Mutating an antibody Fv against a BolA family transcriptional regulator

Target, a BolA family transcriptional regulator: MTLEEVQLKLESGLESSDVTMEGDGCNCSAVIVSPVFEGLSLLQRQRMVLGLVKEEIKSGELHALTVKTFTPAER

Starting Fv, numbered sequentially along each chain: VH: QVQLVQSGAEVKKPGASVKVSCKASGYDFDQHPINWMRQAPGQGLEWMGWILPFVDVATYADKFQGRVTFTLDTSISTAYMELSRLRSDDTAVYYCARFFGTEGGKPTDYWGQGTLVTVSS VL: DVVMTQSPLSLPVTLGQPASISCRSSQSLVTHSGKNWLHWYLQKPGQSPQLLIYLASNRASGVPDRFSGSGSGTDFTLKISRVEAEDVGVYYCMQLLRAPRTFGQGTKLEIK

Predicted structure:
Amino acid sequence: MTLEEVQLKLESGLESSDVTMEGDGCNCSAVIVSPVFEGLSLLQRQRMVLGLVKEEIKSGELHALTVKTFTPAER
Amino acid sequence: QVQLVQSGAEVKKPGASVKVSCKASGYDFDQHPINWMRQAPGQGLEWMGWILPFVDVATYADKFQGRVTFTLDTSISTAYMELSRLRSDDTAVYYCARFFGTEGGKPTDYWGQGTLVTVSS
Amino acid sequence: DVVMTQSPLSLPVTLGQPASISCRSSQSLVTHSGKNWLHWYLQKPGQSPQLLIYLASNRASGVPDRFSGSGSGTDFTLKISRVEAEDVGVYYCMQLLRAPRTFGQGTKLEIK
């Protein structure tokens, strides 16, 4: 997958998100700002985000995704 | 496509509880939060909180903490809001919503049609 | 809680004329990225609210370009360049910087 495809998938699954991508469609990282993370632990946030691309990771279309998650107030 | 259909209007007495359903279709229910809002007659909108299906976590606005419970039945793509110890000032239209979906590459929201709950003695 | 204050609360407008609605927050809604965490909604008579403007200045899906949003920090404005009959309803601003999400009181736009 391309970085744009990953970004679109994350943005479509995360309410009011601001997503910044780095890397390539196989190995990439994302900085994600969304109000949906408020009240969630870092582990819960990561599970939520990685759940959005779970099938692409299983298929090998996306090799790895590193995430940094923030609420709007944290950023 | 994306639809949120809520249960019908209810009339309740003070001290009772009400449970409003919100059935979702046209998208992957597990991937998106359900927000709950209410609107008293002739008044503005008030956010009650949300429930996040994938992590099964509910967050409540402080005003409603202890009286409201959000639950899910993922097998039928349905969210529920239960409000207990009803007072007359809980009379309102209650909405479920999925915020910030995409349509033609731009964001939009999907709201249920609203459920009128009337609390009167 | 972040308090959102709208003005005016009632806005009678002649068809084809501009309209302007103000929204002020008790806390700054701008973050380091330069984004303002504020949305505008329209609730037409008898309907559920619909997203109009997101992140202060961006039109949502299907929103005509006569609607524009501006402002930063604590002061925000929604403008309608030429009011049409279908624009009747109640306009709300909402902040999403911090929970609980909070709405302004609403501005009822009517054709006079």
């Amino acid at each position: 997958m391309t970085l744009e495809e990953v970004q679109l998938k994350l943005e479509s699954g995360l309410e009011s998100s601001d997503v910044t991508m780095e890397g390539d469609g196989c190995n990439c990282s994302a900085v994600i700002v969304s109000p949906v993370f408020e009240g969630l632990s870092l582990l819960q946030r990561q599970r939520m985000v990685l759940g959005l691309v779970k099938e692409e990771i299983k298929s090998g279309e996306l090799h790895a995704l590193t995430v940094k998650t923030f609420t709007p107030a944290e950023r | 496509q994306v639809q949120l259909v809520q249960s019908g209007a209810e009339v309740k007495k003070p001290g009772a509880s009400v449970k409003v359903s919100c059935k979702a279709s046209g998208y992957d229910f597990d991937q998106h939060p359900i927000n709950w809002m209410r609107q008293a007659p002739g008044q503005g909108l008030e956010w009650m909180g949300w429930i996040l299906p994938f992590v099964d976590v509910a967050t409540y606005a402080d005003k409603f903490q202890g009286r409201v419970t959000f639950t899910l039945d993922t097998s039928i793509s349905t969210a529920y809001m239960e409000l207990s110890r009803l007072r007359s000032d809980d009379t309102a239209v209650y909405y479920c919503a999925r915020f910030f979906g995409t349509e033609g590459g731009k964001p939009t929201d999907y709201w249920g049609q609203g459920t009128l709950v009337t609390v009167s003695s | 809680d972040v308090v959102m204050t709208q003005s005016p609360l009632s806005l009678p407008v002649t068809l084809g004329q501009p309209a302007s609605i103000s929204c002020r927050s008790s806390q700054s809604l701008v973050t380091h990225s330069g984004k303002n965490w504020l949305h505008w909604y329209l609730q037409k008579p008898g309907q559920s609210p619909q997203l109009l403007i997101y992140l202060a200045s961006n039109r949502a899906s299907g929103v005509p370009d006569r609607f524009s949003g501006s402002g930063s920090g604590t002061d925000f404005t929604l403008k309608i360049s030429r009011v049409e009959a279908e624009d009747v309803g109640v306009y709300y601003c909402m902040q999403l910087l911090r929970a609980p999400r909070t709405f302004g009181q609403g501005t009822k736009l009517e054709i006079k």

All structures and binding outcomes here are computed predictions, not assay measurements.

1. Is the variant with heavy H32→T and light W37→V predicted to bind better than the starting design? Result: No, it is predicted to be far worse. Heavy H32 originally rests against target G13, while light W37 spreads across target S16, D18, V33, P35 and P72. Valine probably cannot cover that surface, but the variant cannot be placed reliably, so its contacts are unknown. The start remains the working design.

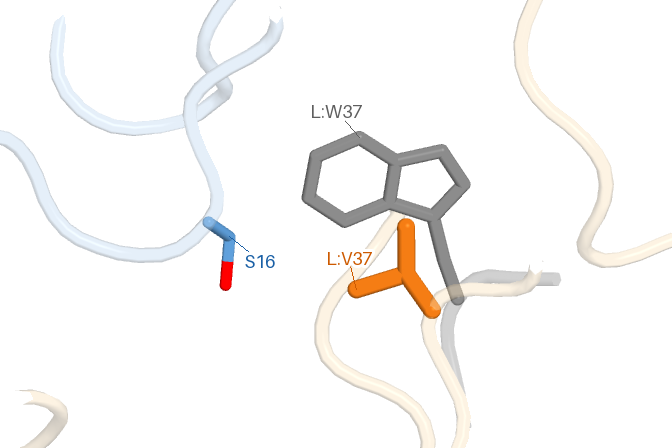
Light W37→V near target S16, with the old binder overlaid on the new pose, the old side chain gray, the new one orange and the target blue. Throughout, dashed lines are the polar contacts of just the one model drawn; a bond that most other predictions lack is treated as absent in the text.

2. Do heavy P33→G and F54→I make the binder less effective? Result: No, it is predicted to be more effective, and both mutations are kept. Glycine gives up the proline's faint contact with target E15 and V36. Isoleucine stays against target M48 and trades G51 for L52, while neighboring heavy V55 gains target R47 and M48. A smaller hydrophobic side chain may fit this helix better, though the step does not separate the two mutations.

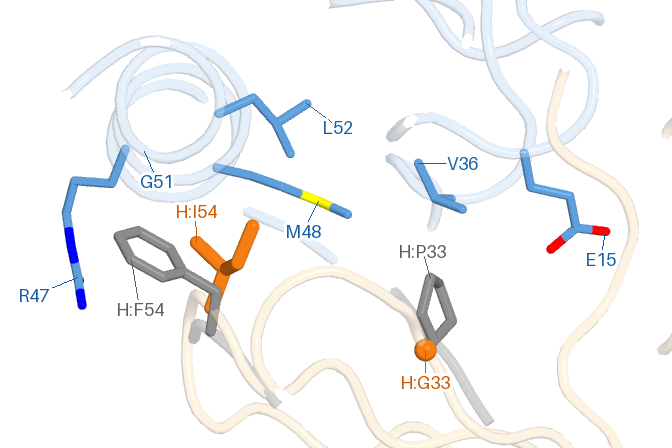
Heavy F54→I and P33→G with target E15, V36, R47, M48, G51 and L52.

3. Do heavy T59→S and light R101→P leave the target bound more firmly than the working design does? Result: No, less firmly in the prediction. Either residue at heavy 59 only grazes target E38. Proline, however, removes the salt bridge from light R101 to target E15, and light A99 loses its backbone hydrogen bond to target E38. The missing charge pair is the likeliest cost.

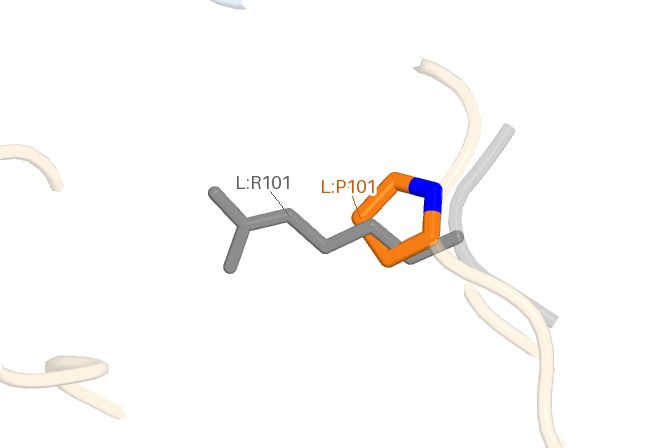
Light R101→P, with the old binder overlaid on the new pose.

4. Is the variant with heavy T102→I and E103→Y predicted to be the better binder? Result: No, it is predicted to be comparable and is not kept. Heavy 102 exchanges a backbone hydrogen bond with target E11 for packing against the same residue, perhaps an even trade. Heavy 103 goes from brushing target S12 to having no lasting contact.

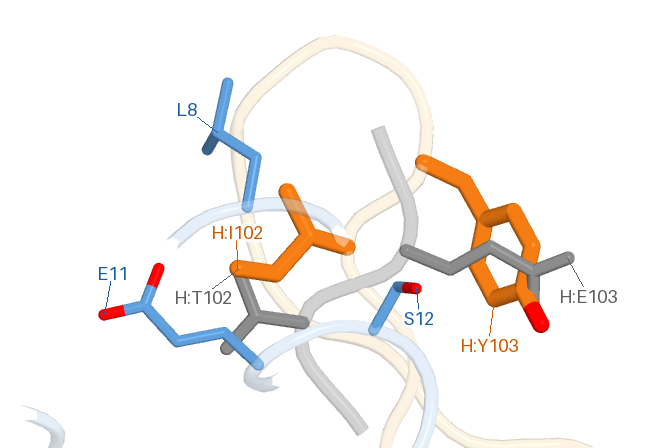
Heavy T102→I and E103→Y with target L8, E11 and S12.

5. Do heavy L52→K, heavy F100→I and light A99→K render the binder less effective? Result: Yes, it is predicted to be less effective. Heavy K52 retains target L40 and M48, adds V36 and hydrogen-bonds to the E38 backbone, while light K99 holds target E38 as alanine does. But heavy I100 only skims target S16, where phenylalanine sits snugly, and heavy I54 loses target L52. The lost packing may outweigh the gains.

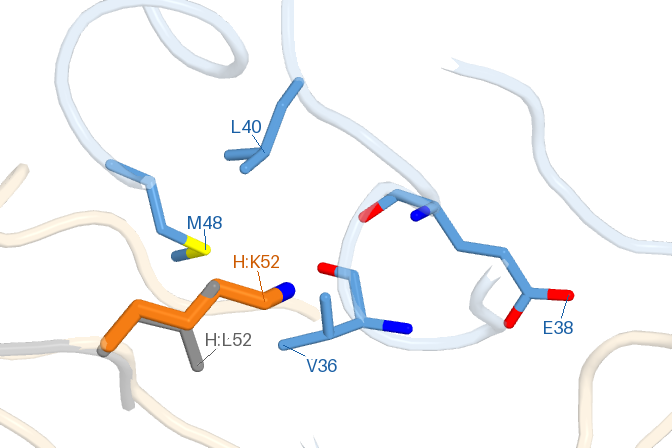
Heavy L52→K with target V36, E38, L40 and M48.

6. Is the target held more firmly with light S33→G and R101→V? Result: No, the modelled hold is weaker. Glycine gives up only a glancing contact with target D18, whereas short, uncharged valine cannot replace the salt bridge to target E15. New contacts from heavy H32 to target S12 and G13 apparently do not compensate.

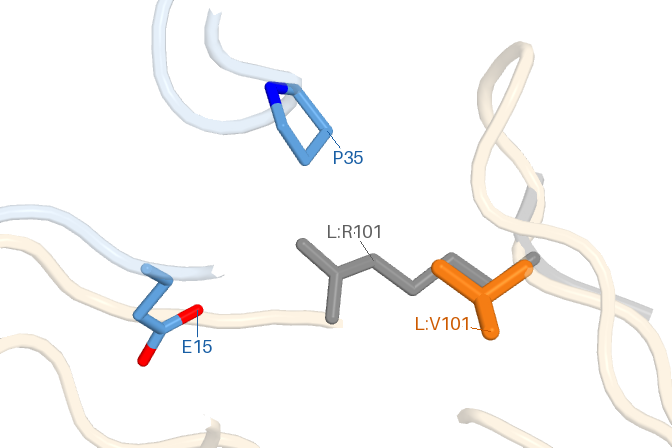
Light R101→V with target E15 and P35.

7. Are heavy G101→Y and light R101→N predicted to give a better binder? Result: No, the prediction is worse. Tyrosine settles against target S12, which glycine only brushes. Asparagine makes no stable contact, and the salt bridge to target E15 disappears, suggesting that polarity cannot substitute for arginine's charge and reach.

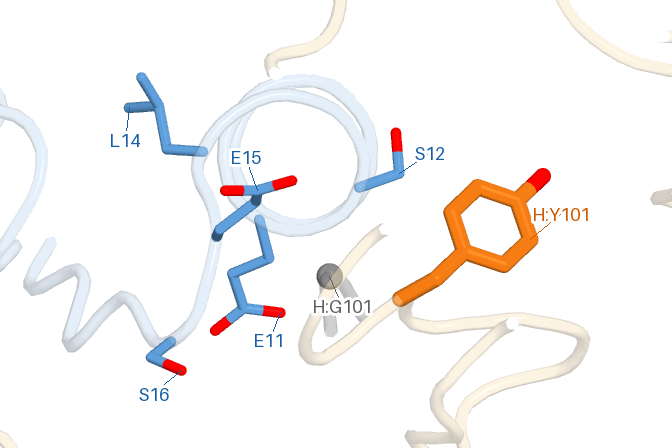
Heavy G101→Y with target E11, S12, L14, E15 and S16.

8. Do heavy W50→E, light K35→Q and light A99→R make binding less effective? Result: Yes, computed binding is weaker. Heavy W50 lies against target P35 and V36; glutamate loses that packing and puts a negative charge near target E15, probably repelling it. Light Q35 loosens the contact with target D18. Light R99 shifts to target P35 and V36, giving up the backbone hydrogen bond to E38.

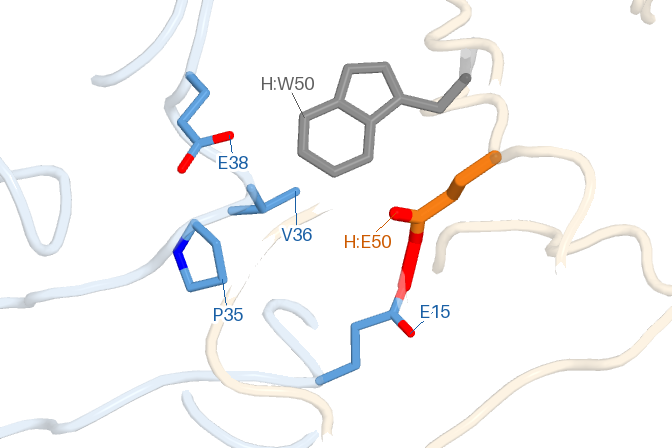
Heavy W50→E with target E15, P35, V36 and E38.

9. Do heavy D28→N and light A99→V leave the target bound more firmly? Result: Yes, more firmly by prediction, and both join the working design. Valine still leans on target E38 but loses the backbone hydrogen bond. Heavy 28 makes no consistent contact before or after, although heavy Q31 gains a hydrogen bond to the backbone of target G51. These contacts do not clearly explain the improvement.

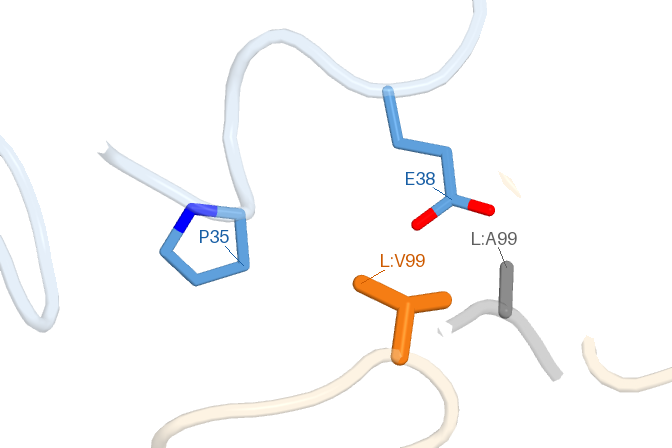
Light A99→V with target P35 and E38.

10. Is the variant with heavy Q31→S, L52→Q and F99→G predicted to bind better? Result: Yes, it is predicted to be far better, and all three are carried forward. Heavy Q52 keeps target M48 and adds V36. Heavy S31 loses the hydrogen bond to target G51, and heavy G99 scarcely reaches target E15. Their neighbors, however, gain hydrogen bonds: heavy H32 to target S12, and the heavy F100 backbone to target E15. Smaller side chains may let these loops settle, but no single mutation can take the credit.

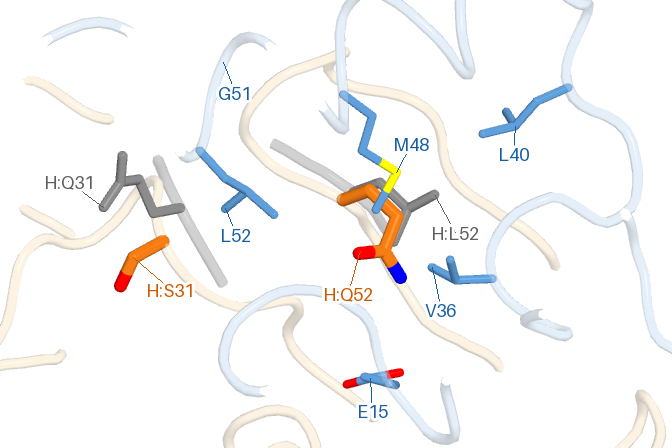
Heavy L52→Q and Q31→S with target E15, V36, L40, M48, G51 and L52.

11. Do heavy F100→S and light L97→F render the binder less effective? Result: Yes, it is predicted to be far less effective. Serine hydrogen-bonds to target S16 in place of E15, and light F97 adds target A73 to its contact with P72. Meanwhile, heavy W50 loses target E15 and heavy H32 loses its bond to target S12. The new contacts appear to be worth less than those they displace.

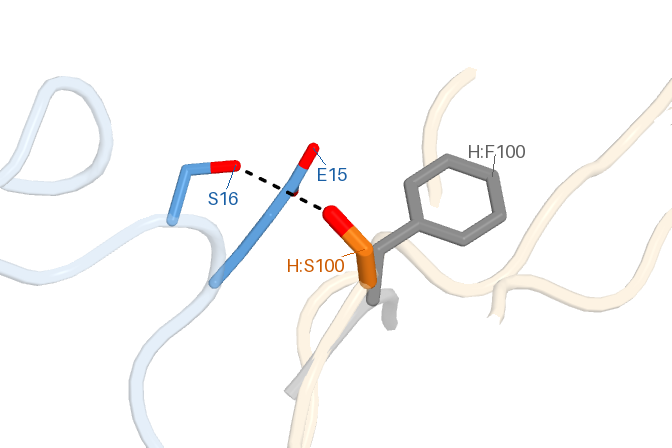
Heavy F100→S with target E15 and S16.

12. Is the target bound more firmly after heavy W50→R and G101→L? Result: No, far less firmly in the prediction. Arginine forms a salt bridge with target E38 and a hydrogen bond to the P35 backbone, but loses tryptophan's packing against E15, P35 and V36. Leucine meets target S12, G13 and L14, while heavy I54 loses target G51 and L52. The missing aromatic surface, the added bulk or both may unsettle the fit.

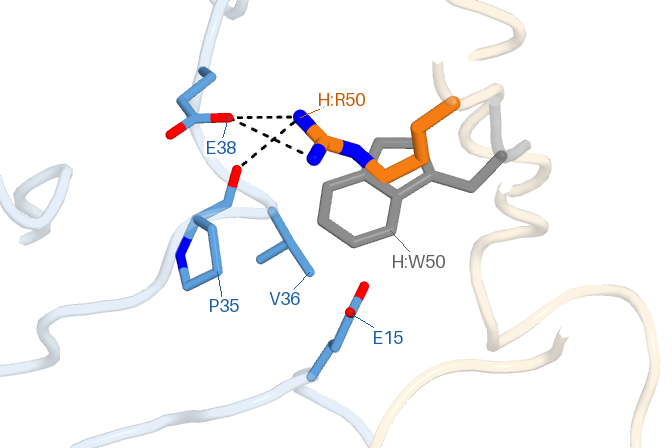
Heavy W50→R with target E15, P35, V36 and E38.

13. Are light T31→S, W37→L and V99→I predicted to improve binding? Result: No, predicted binding is worse. Serine preserves the hydrogen bond to target D18. Leucine hardly reaches target S16, where tryptophan covers S16 and S17, and isoleucine keeps target P35 but loses E38. As in step 1, shrinking light W37 is a plausible cause.

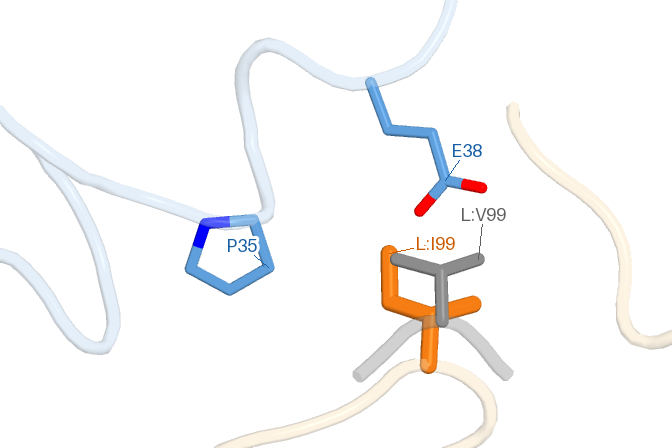
Light V99→I with target P35 and E38.

14. Do heavy S31→F, light S33→P and light R101→N make the binder less effective? Result: Yes, it is expected to be less effective. Phenylalanine gains hydrophobic contact with target L52. Proline, however, loses serine's hydrogen bond to target D18, and asparagine loses both the salt bridge to target E15 and a hydrogen bond to S16. These polar losses probably dominate.

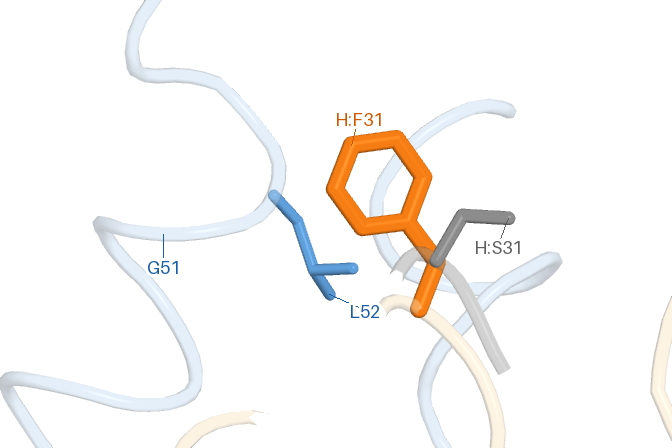
Heavy S31→F with target G51 and L52.

15. Do heavy F100→K and light R101→H leave the target bound more firmly than the working design does? Result: No, modelled binding is far weaker. Lysine only skirts target E11 through S16, and the backbone hydrogen bond to E15 is gone. Histidine rests against target P35 without arginine's bonds to E15 and S16. Releasing target E15 from both chains at once may explain the large drop.

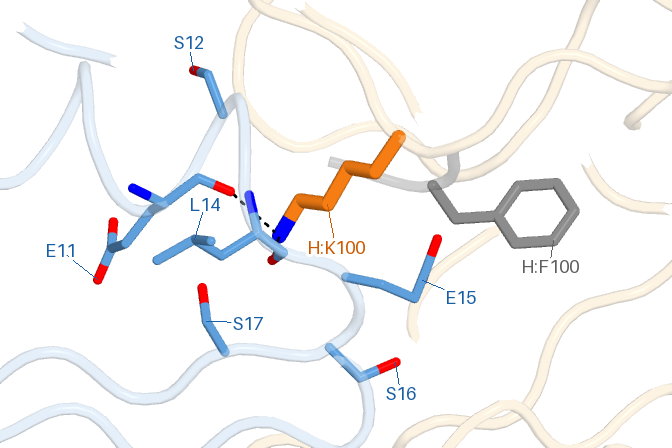
Heavy F100→K with target E11, S12, L14, E15, S16 and S17.

The best design comes from step 10 and is predicted to bind far better than the start. It carries heavy D28→N, Q31→S, P33→G, L52→Q, F54→I and F99→G, plus light A99→V.

Final sequence: VH: QVQLVQSGAEVKKPGASVKVSCKASGYNFDSHGINWMRQAPGQGLEWMGWIQPIVDVATYADKFQGRVTFTLDTSISTAYMELSRLRSDDTAVYYCARGFGTEGGKPTDYWGQGTLVTVSS VL: DVVMTQSPLSLPVTLGQPASISCRSSQSLVTHSGKNWLHWYLQKPGQSPQLLIYLASNRASGVPDRFSGSGSGTDFTLKISRVEAEDVGVYYCMQLLRVPRTFGQGTKLEIK

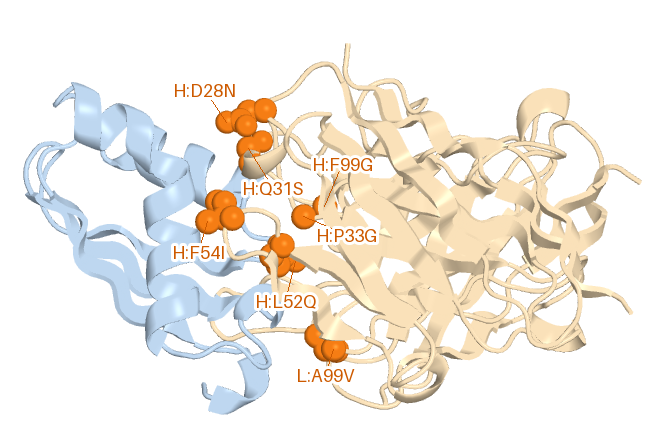
The final complex, with the target pale blue, the binder pale orange and side chains that differ from the start as orange spheres.

What does this target want from a binder? The predictions favor surrounding target E15 with a salt bridge from light R101, hydrogen bonds from heavy N35 and the heavy F100 backbone, and the broad ring of heavy W50, which also covers target P35 and V36. They favor a second tryptophan, light W37, over target S16 and S17. Polar partners complete this side: light T31, S33 and K35 for target D18, and heavy H32 for target S12.

Along the helix around target M48, the predictions favor branched hydrophobic residues at heavy 54 and 55, with glutamine at heavy 52. Small residues at heavy 31, 33 and 99 and valine at light 99 also accompany improvements.

The predictions disfavor replacing light R101 or heavy F100, putting either charge at heavy 50, shrinking light W37 and enlarging heavy G101, even when new contacts appear. Because every step combines mutations, each of these preferences is an inference.